# Mutating a minibinder against an ADP-ribosyl cyclase/cyclic ADP-ribose hydrolase from Brassicaceae

Target sequence, possibly one domain of the enzyme: MEIPYSVFLSFNKEDTGRTFVSHLCRWLDKRRIRTYLDEDQQARDGRRPSKVAMAIYQVDVIVVVISENYASSVRCLNVLAEIVEHSLFRRDPKTISTVFYEVDPGDLTRSNGKFVDDLRRHEERETPENVTRWRSALEHVDRKADPRFCSRNR

Starting binder: SAEEFLELFSDRSVEEILQELPKEEYEEDHDYDKYGPDSEGFKRFLRKLALAAVVILRALAKVLERRRRR

Predicted starting complex, target first:
């Protein structure tokens, strides 16, 4: 009896959800690879438990789809921080794979780039602790990027 | 099965996966406003899908190997 293979996808819904992620999930589903999408998070009253922590625990592989507006979303940044902290603190962490969609790895940490600018905007409304957490998560992902798989518009 | 697929496809190149994508199905869903009306935009989109698939297959192949060592 075969245990199912599963993937959790973190992505910006407006950038990639309707086309790129949808097609990717359909392709994986035809190969009997179960996909869990980060789009059903309920955060309205703050008392509901996050499905992200449960999904991270249950899946085989975590995939982060980094797109232009990924860091403009506090939700995406919170998910990313949970993923990175899982990687750092678990004895047998899940594999994290990063897909760069229309962005390059260096963009995540470029001092005059959009990702750093988005973090600065968050400083106006978010705690310094959260912004530090998010910055560290983006830096972690950038350091782990494989440039062979990160080409923009080729 | 998923294991049979992973055994056969885990070391495929981006170009090889690109050839396996169901292009006709994706073309029917193609958003011409988002990707433009020409075939070059659609080809770039398909390549990005193939790249993501390769990344995921390589990661799942490691999971397969770990399961088999037990």
């Amino acid at each position: 009896m075969e245990i199912p293979y599963s993937v959790f996808l973190s992505f910006n819904k407006e950038d990639t959800g309707r086309t790129f992620v949808s097609h990717l999930c359909r392709w994986l589903d035809k190969r009997r690879i179960r996909t869990y999408l980060d789009e059903d998070q309920q955060a309205r009253d703050g008392r509901r438990p996050s499905k992200v922590a449960m999904a991270i625990y249950q899946v085989d592989v975590i995939v982060v789809v980094i797109s232009e507006n990924y860091a403009s979303s506090v939700r995406c940044l919170n998910v990313l921080a949970e993923i990175v902290e899982h990687s750092l603190f678990r004895r047998d962490p899940k594999t994290i794979s990063t897909v760069f969609y229309e962005v390059d790895p260096g963009d995540l940490t470029r001092s005059n780039g959009k990702f750093v600018d988005d973090l600065r905007r968050h400083e106006e409304r978010e705690t310094p602790e959260n912004v530090t957490r998010w910055r560290s998560a983006l830096e972690h992902v950038d350091r782990k990027a494989d440039p062979r798989f990160c080409s923009r518009n080729r | 099965s998923a294991e049979e697929f992973l055994e056969l496809f885990s070391d495929r190149s981006v170009e090889e996966i690109l050839q396996e994508l169901p292009k006709e199905e994706y073309e029917e869903d193609h958003d011409y406003d988002k990707y433009g009306p020409d075939s070059e935009g659609f080809k770039r989109f398909l390549r990005k899908l193939a790249l993501a698939a390769v990344v995921i297959l390589r990661a799942l192949a490691k999971v397969l190997e770990r399961r088999r060592r037990r």

Every structure and outcome here is a computer model's prediction, and none was measured in a laboratory.

## The binder's first and fourth helices

The first mutant changed the binder's Leu60 to Ala. This fourth-helix leucine sat among the target's Tyr5, Val7, Ile33 and Val61. Against the starting design, predicted binding was weaker. Ala60 only grazed Val61, so a methyl group was probably too small for this hydrophobic pocket. The starting sequence remained the working design.

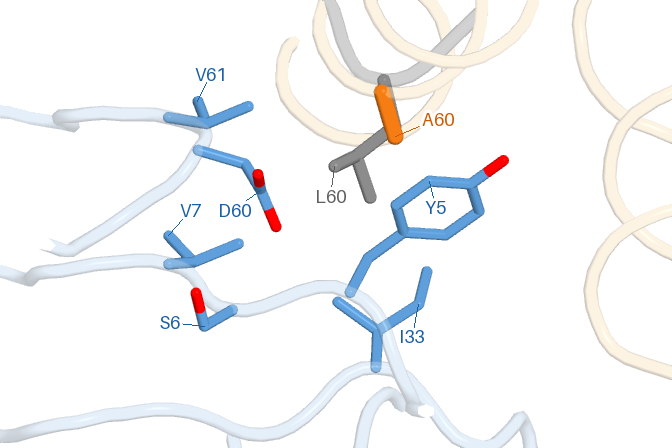
Leu60 to Ala, with the old side chain gray, the new one orange, and target residues, including Tyr5, Val7, Ile33 and Val61, blue. Throughout, dashed lines are the polar contacts of just the one model drawn; the description keeps to bonds found in a majority of the models.

Further back on that helix, Leu49 to Met replaced a residue lying against the target's Phe20, His23 and Leu24. As a result, predicted affinity was gained, and this mutant became the working design. Methionine kept the same partners, perhaps fitting them better with its flexible, unbranched chain. The binder's loop also engaged, with Lys34 and Tyr35 hydrogen bonding to the target backbone at Glu14 and Thr16, respectively.

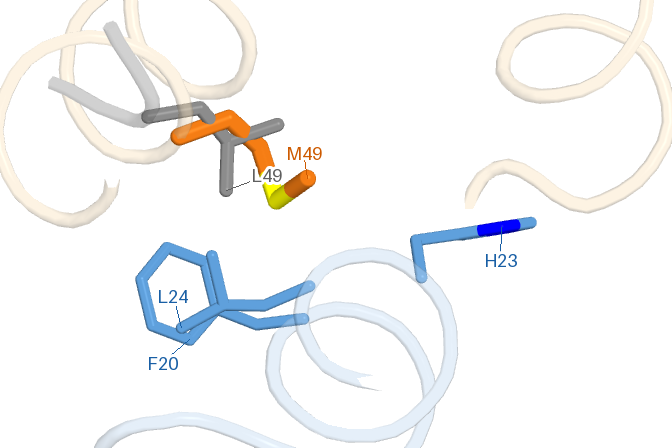
Leu49 to Met beside the target's Phe20, His23 and Leu24.

In the first helix, Ala2 to Leu enlarged a residue that brushed the target's Tyr5. With this mutation, the binder was modelled to bind much more loosely. Leu2 reached the target's Ile33, but the loop's new hydrogen bonds vanished. The added bulk may have shifted the binder, and Ala2 stayed.

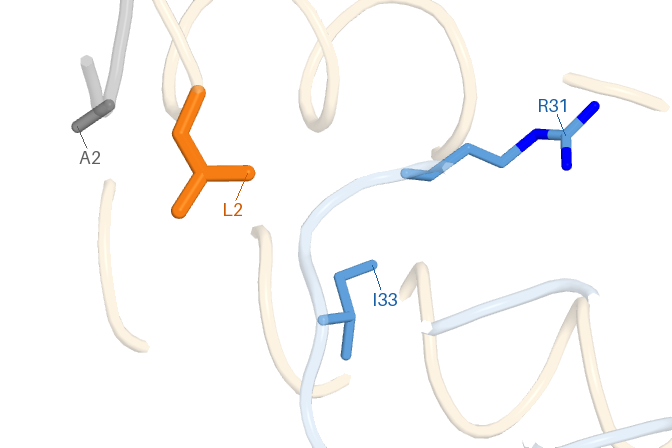
Ala2 to Leu near the target's Arg31 and Ile33, with the old binder laid onto the new pose.

Arg58 to Gln altered a fourth-helix residue that rested on the target's Phe149, close to the like charge of its Arg154. Compared with the working design, predicted binding was far weaker. Gln58 scarcely reached Phe149, and the loop's backbone bonds were again lost. Covering the aromatic ring apparently mattered more than relieving the repulsion, and Arg58 was retained.

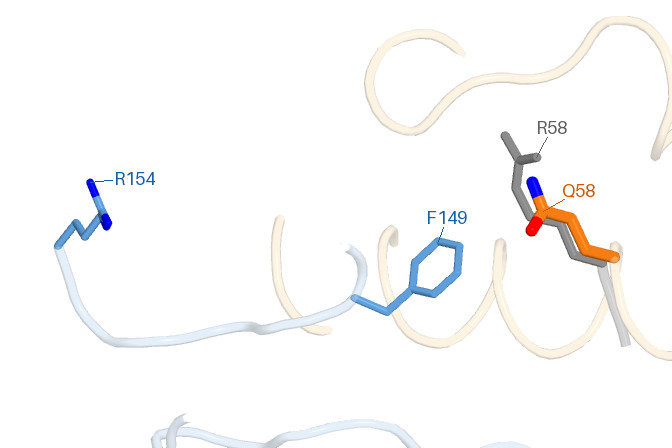
Arg58 to Gln with the target's Phe149 and Arg154.

## The binder's loop and the target's Phe20 patch

One mutant combined Ala2 to Leu, Lys34 to Gly and Leu57 to Met. Ala2 skimmed the target's Tyr5, Lys34 bonded to the backbone of its Glu14 and Asp15, and Leu57 touched its Trp27. Much predicted affinity was lost, and the set was dropped. Met57 still met Trp27, but Leu2 and Gly34 had no lasting partners. Glycine may have loosened the loop, although Leu2 had already been costly alone.

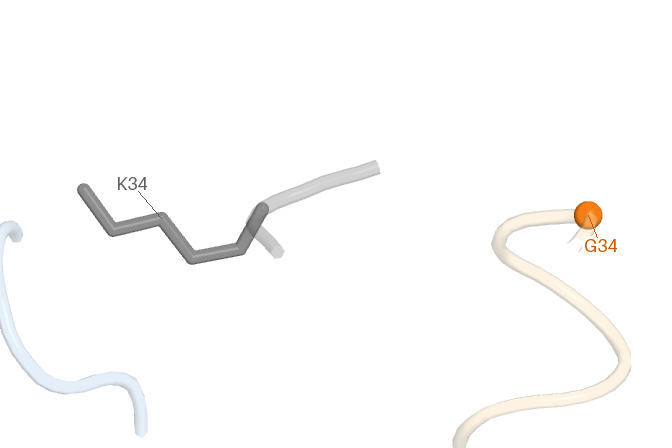
Lys34 to Gly, with the old binder laid onto the new pose and no target residue near enough to draw.

Ala2 to Leu was next paired with Phe45 to Leu and Met49 to Val. Besides Ala2's light touch on the target's Tyr5, this involved Phe45's contacts with its Thr19, Phe20 and His23, and Met49's with the adjoining patch. The mutant was expected to bind more loosely and was set aside. Leu2 made only glancing contacts, Leu45 lost His23, and Val49 kept methionine's partners. Smaller side chains may have covered the patch less fully, but no single mutation could be blamed.

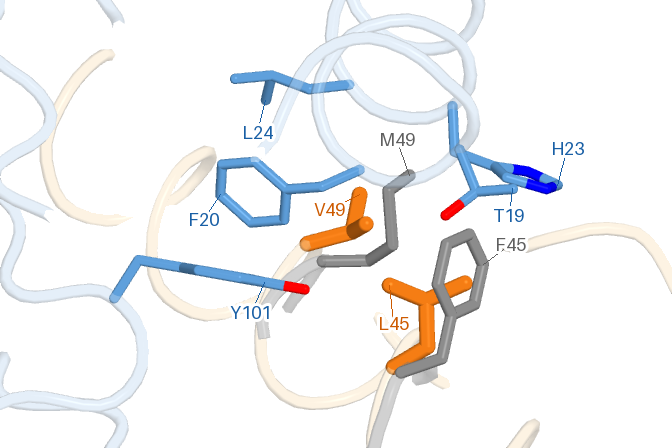
Met49 to Val and Phe45 to Leu around the target's Thr19, Phe20, His23 and Leu24.

Met49 to Phe, Ala52 to Ser and Ala53 to Tyr together changed the helix face covering the target's Phe20, His23, Leu24 and Trp27. Relative to the working design, predicted binding was far weaker. The model could not place this binder reliably, leaving its contacts unknown. Two added rings and a polar serine may have overcrowded a snug, oily surface. None was kept.

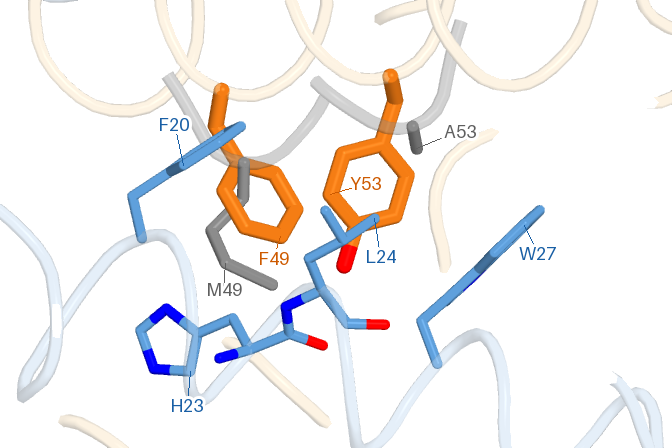
Met49 to Phe and Ala53 to Tyr with the target's Phe20, His23, Leu24 and Trp27.

## Charged edges and the Tyr5 end

Another mutant carried Glu15 to Asp, Arg58 to Asp and Arg67 to Lys. Glu15 had no regular partner, Arg58 lay on the target's Phe149, and Arg67 formed a salt bridge with its Asp60. Predicted affinity fell sharply, so the working design stood. Asp15 remained free and Lys67 preserved the bridge. Asp58 paired with the target's Arg148, but approached its negative Asp146 and left Phe149. As with glutamine, uncovering that ring was a plausible cost.

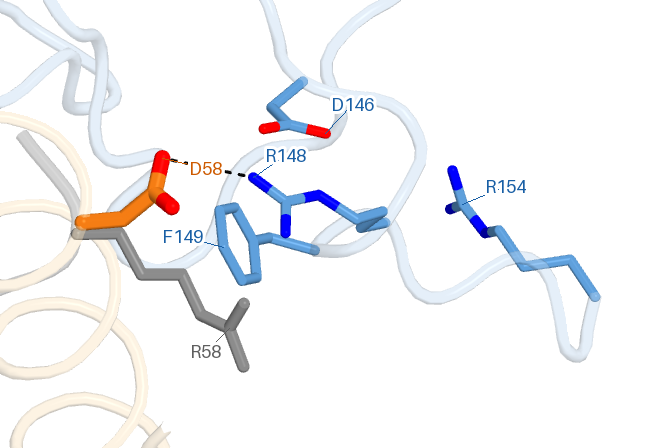
Arg58 to Asp among the target's Asp146, Arg148, Phe149 and Arg154.

Ala2 to Val, Lys34 to Arg and Leu60 to Ile involved the slight contact with the target's Tyr5, the loop's backbone bonds and the Val61 pocket, respectively. The binder was modelled to hold much more loosely, and all were discarded. Val2 and Ile60 kept their predecessors' contacts, whereas Arg34 disengaged and Tyr35 lost its hydrogen bonds. The loop was the likeliest trouble, though which mutation disturbed it was unclear.

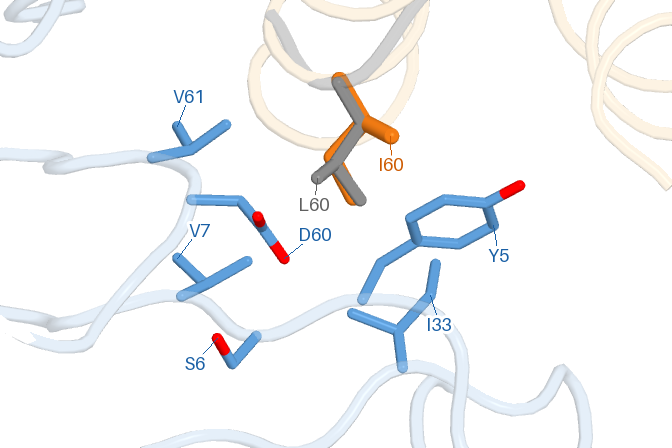
Leu60 to Ile amid the target's Tyr5, Val7, Ile33 and Val61.

Val14 to Ser changed a second-helix residue with no consistent target contact. Against the working design, predicted binding was far weaker, and valine stayed. Ser14 had no partner either, yet the binder's Asp29 and Lys34 lost contacts. Nothing local explained this, although valine may have supported the binder's own fold.

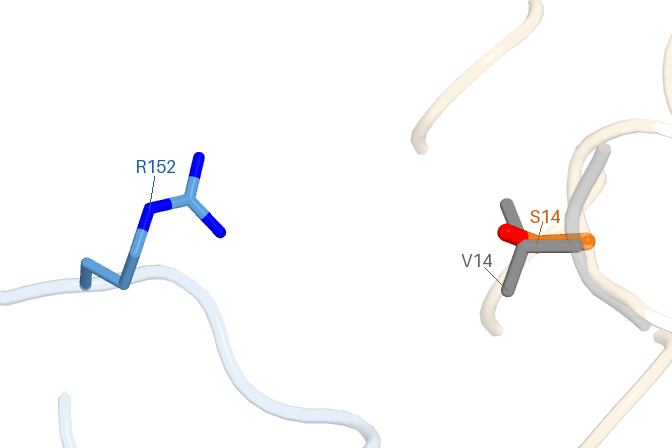
Val14 to Ser, shown with the target's Arg152.

Phe5 to Glu replaced a first-helix ring that leaned on the target's Ile33. Predicted affinity was lost as a result, so Phe5 remained. Glu5 merely brushed the target's Tyr5, and the loop's backbone bonds slipped. A carboxylate was probably a poor substitute beside a hydrophobic side chain.

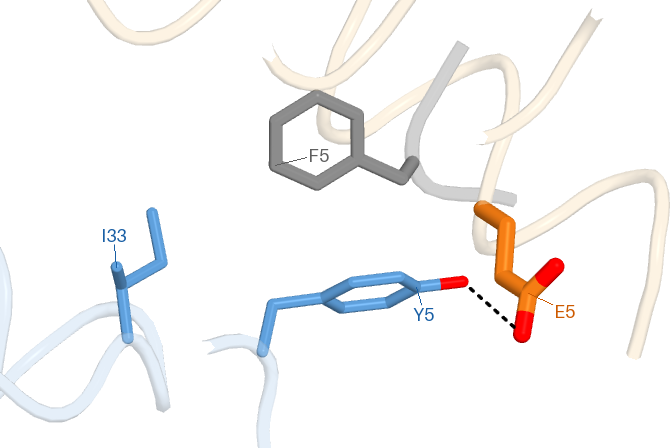
Phe5 to Glu near the target's Tyr5 and Ile33.

## Around the target's Trp27 and Phe149

Leu6 to Ile, Ala53 to Val and Arg69 to Ala came together. Only Ala53 had a steady partner, the target's Trp27. With these mutations, the binder was predicted to bind more tightly, and all were carried into the working design. Ile6 met the target's Tyr5, Val53 stayed on Trp27, and Ala69 remained free, while the binder's Ile17 and Leu57 left Trp27. Modestly better hydrophobic filling may have helped, but the contributions could not be separated.

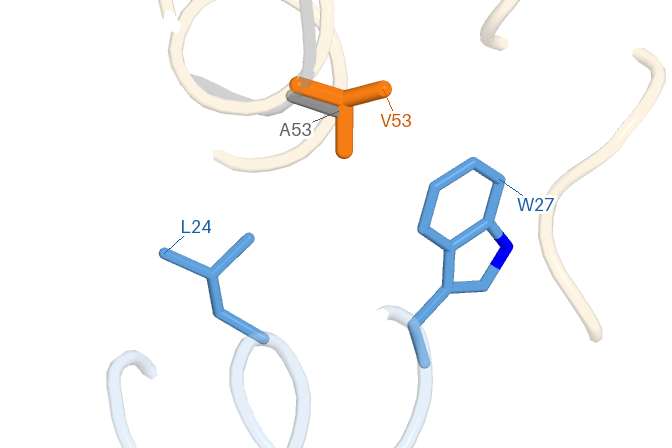
Ala53 to Val beside the target's Leu24 and Trp27.

Met49 to Ser shortened the residue covering the target's Phe20, His23 and Leu24. Compared with the updated working design, predicted binding was far weaker. Ser49 hardly reached Phe20 or Leu24, and the binder's Glu25 and Asp29 lost salt bridges to the target's Arg26 and Arg18. A small polar group probably left the patch unfilled, so methionine was retained.

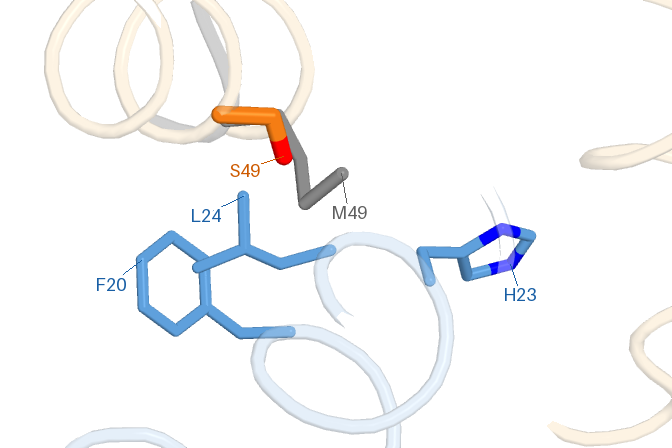
Met49 to Ser facing the target's Phe20, His23 and Leu24.

Leu51 to Pro, Arg58 to Gln and Leu64 to Val all fell in the fourth helix. Leu51 touched the target's Val99 and Phe149, Arg58 shared Phe149, and Leu64 grazed its Tyr5. A large loss of predicted affinity followed, and the set was rejected. Gln58 and Val64 contacted Phe149 and Tyr5, respectively, while Pro51 traded its partners for the target's Ser151. Proline lacks a backbone NH and may have distorted the helix, although Gln58 had also done badly alone in an earlier background.

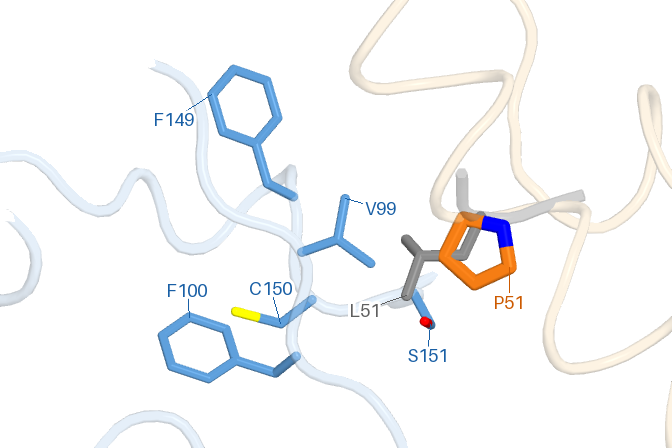
Leu51 to Pro near the target's Val99, Phe149 and Ser151.

## The N-terminus, the loop and the central patch

Ser1 to His changed a terminal residue in faint contact with the target's Glu2. The mutant was expected to bind more loosely, so serine stayed. His1 found no stable partner, and the binder's distant Asp29 and Tyr35 each lost an interaction. The local contacts offered no clear explanation.

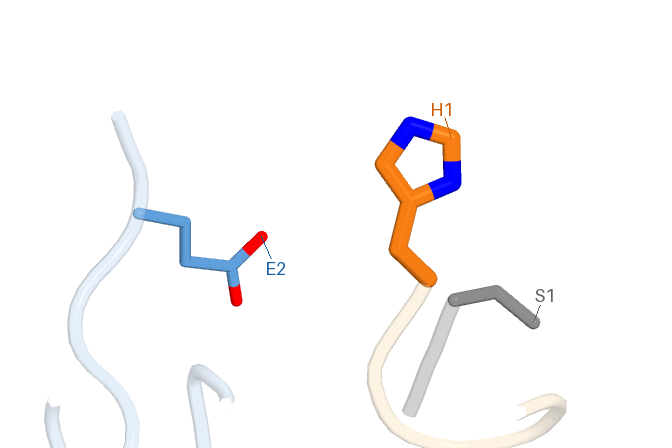
Ser1 to His with the target's Glu2.

Phe5 to Leu, Tyr35 to Arg and Arg47 to Gln were made together. Phe5 now lay against the target's Trp27 and Arg31, Tyr35 bonded to its Thr16 backbone and Tyr101, and Arg47 skimmed its Arg152. Against the working design, predicted binding was weaker, and none was adopted. Leu5 kept only Arg31, Arg35 and Gln47 were unengaged, and Lys34 lost its backbone bonds. Removing either aromatic ring could have contributed.

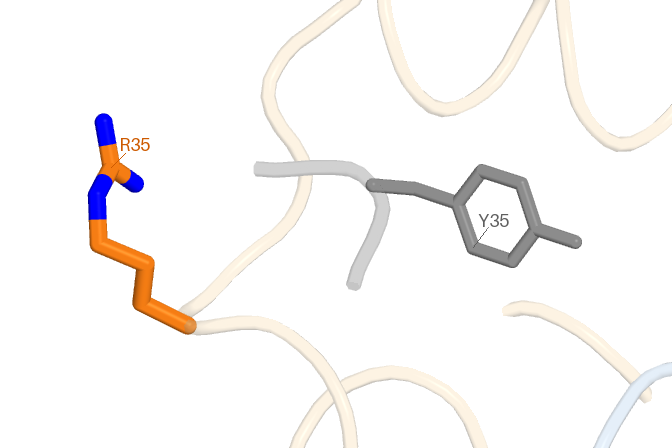
Tyr35 to Arg, with the old binder laid onto the new pose and no target residue within drawing range.

A further mutant joined Ala2 to Met, Glu20 to Lys and Met49 to Lys. Ala2 touched the target's Arg32, Glu20 brushed its Trp27, and Met49 covered its Phe20 patch. Predicted affinity dropped greatly, leaving the working design unchanged. Met2 added the target's Ile33 and Lys20 grazed its Arg31, while the binder's Glu3 and Ile6 left Tyr5. Lys49 kept methionine's partners, but burying a charge there may have been costly, as may the bulk at position 2.

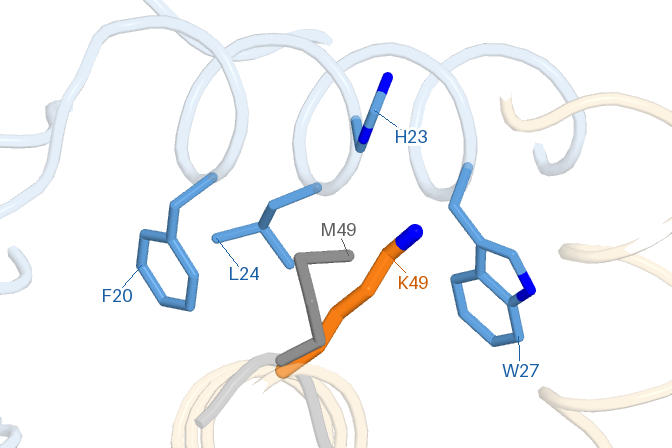
Met49 to Lys among the target's Phe20, His23, Leu24 and Trp27.

## What this target wants from a binder

The best design carried Leu6 to Ile, Leu49 to Met, Ala53 to Val and Arg69 to Ala. It was predicted to bind far better than the start, with a confidently modelled interface.

Final binder: SAEEFIELFSDRSVEEILQELPKEEYEEDHDYDKYGPDSEGFKRFLRKMALAVVVILRALAKVLERRRAR

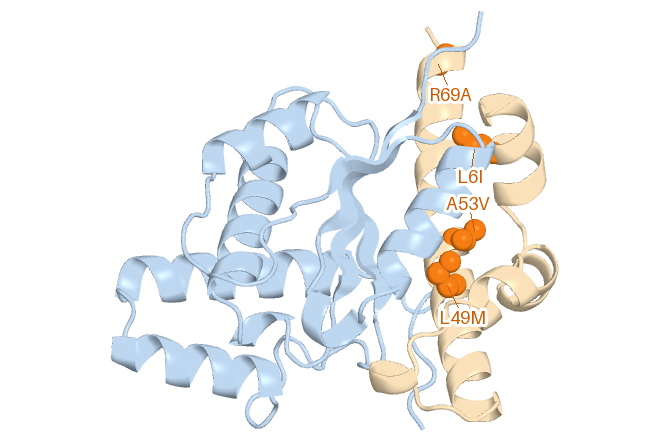
The final complex, with the target pale blue, the binder pale orange and the side chains that differ from the start as orange spheres.

The predictions favored a helix with a closely fitted hydrophobic face. Binder position 49 did best with methionine against the target's Phe20, His23 and Leu24, and position 60 preferred leucine to alanine in the Val61 pocket. Arg58 seemed to need its long reach to the target's Phe149, despite nearby positive charge. The binder's Phe45, Leu51 and Ile56 extended this face, while Val53 on the target's Trp27 and Ile6 on its Tyr5 were supported only as part of a group.

At the edges, the favored design kept a small Ala2, an aromatic Phe5 and salt bridges from Glu25, Asp29, Lys48 and Arg67. Its Lys34 and Tyr35 bonded to the target backbone from Glu14 to Thr16, contacts that often vanished in poorer mutants, even after distant mutations.

The predictions argued against shrinking the hydrophobic anchors, making them polar or enlarging position 2. Less certainly, they disfavored crowding the helix face with rings or inserting proline. Even the binder's Ser1 and Val14, with little or no target contact, were not free to change.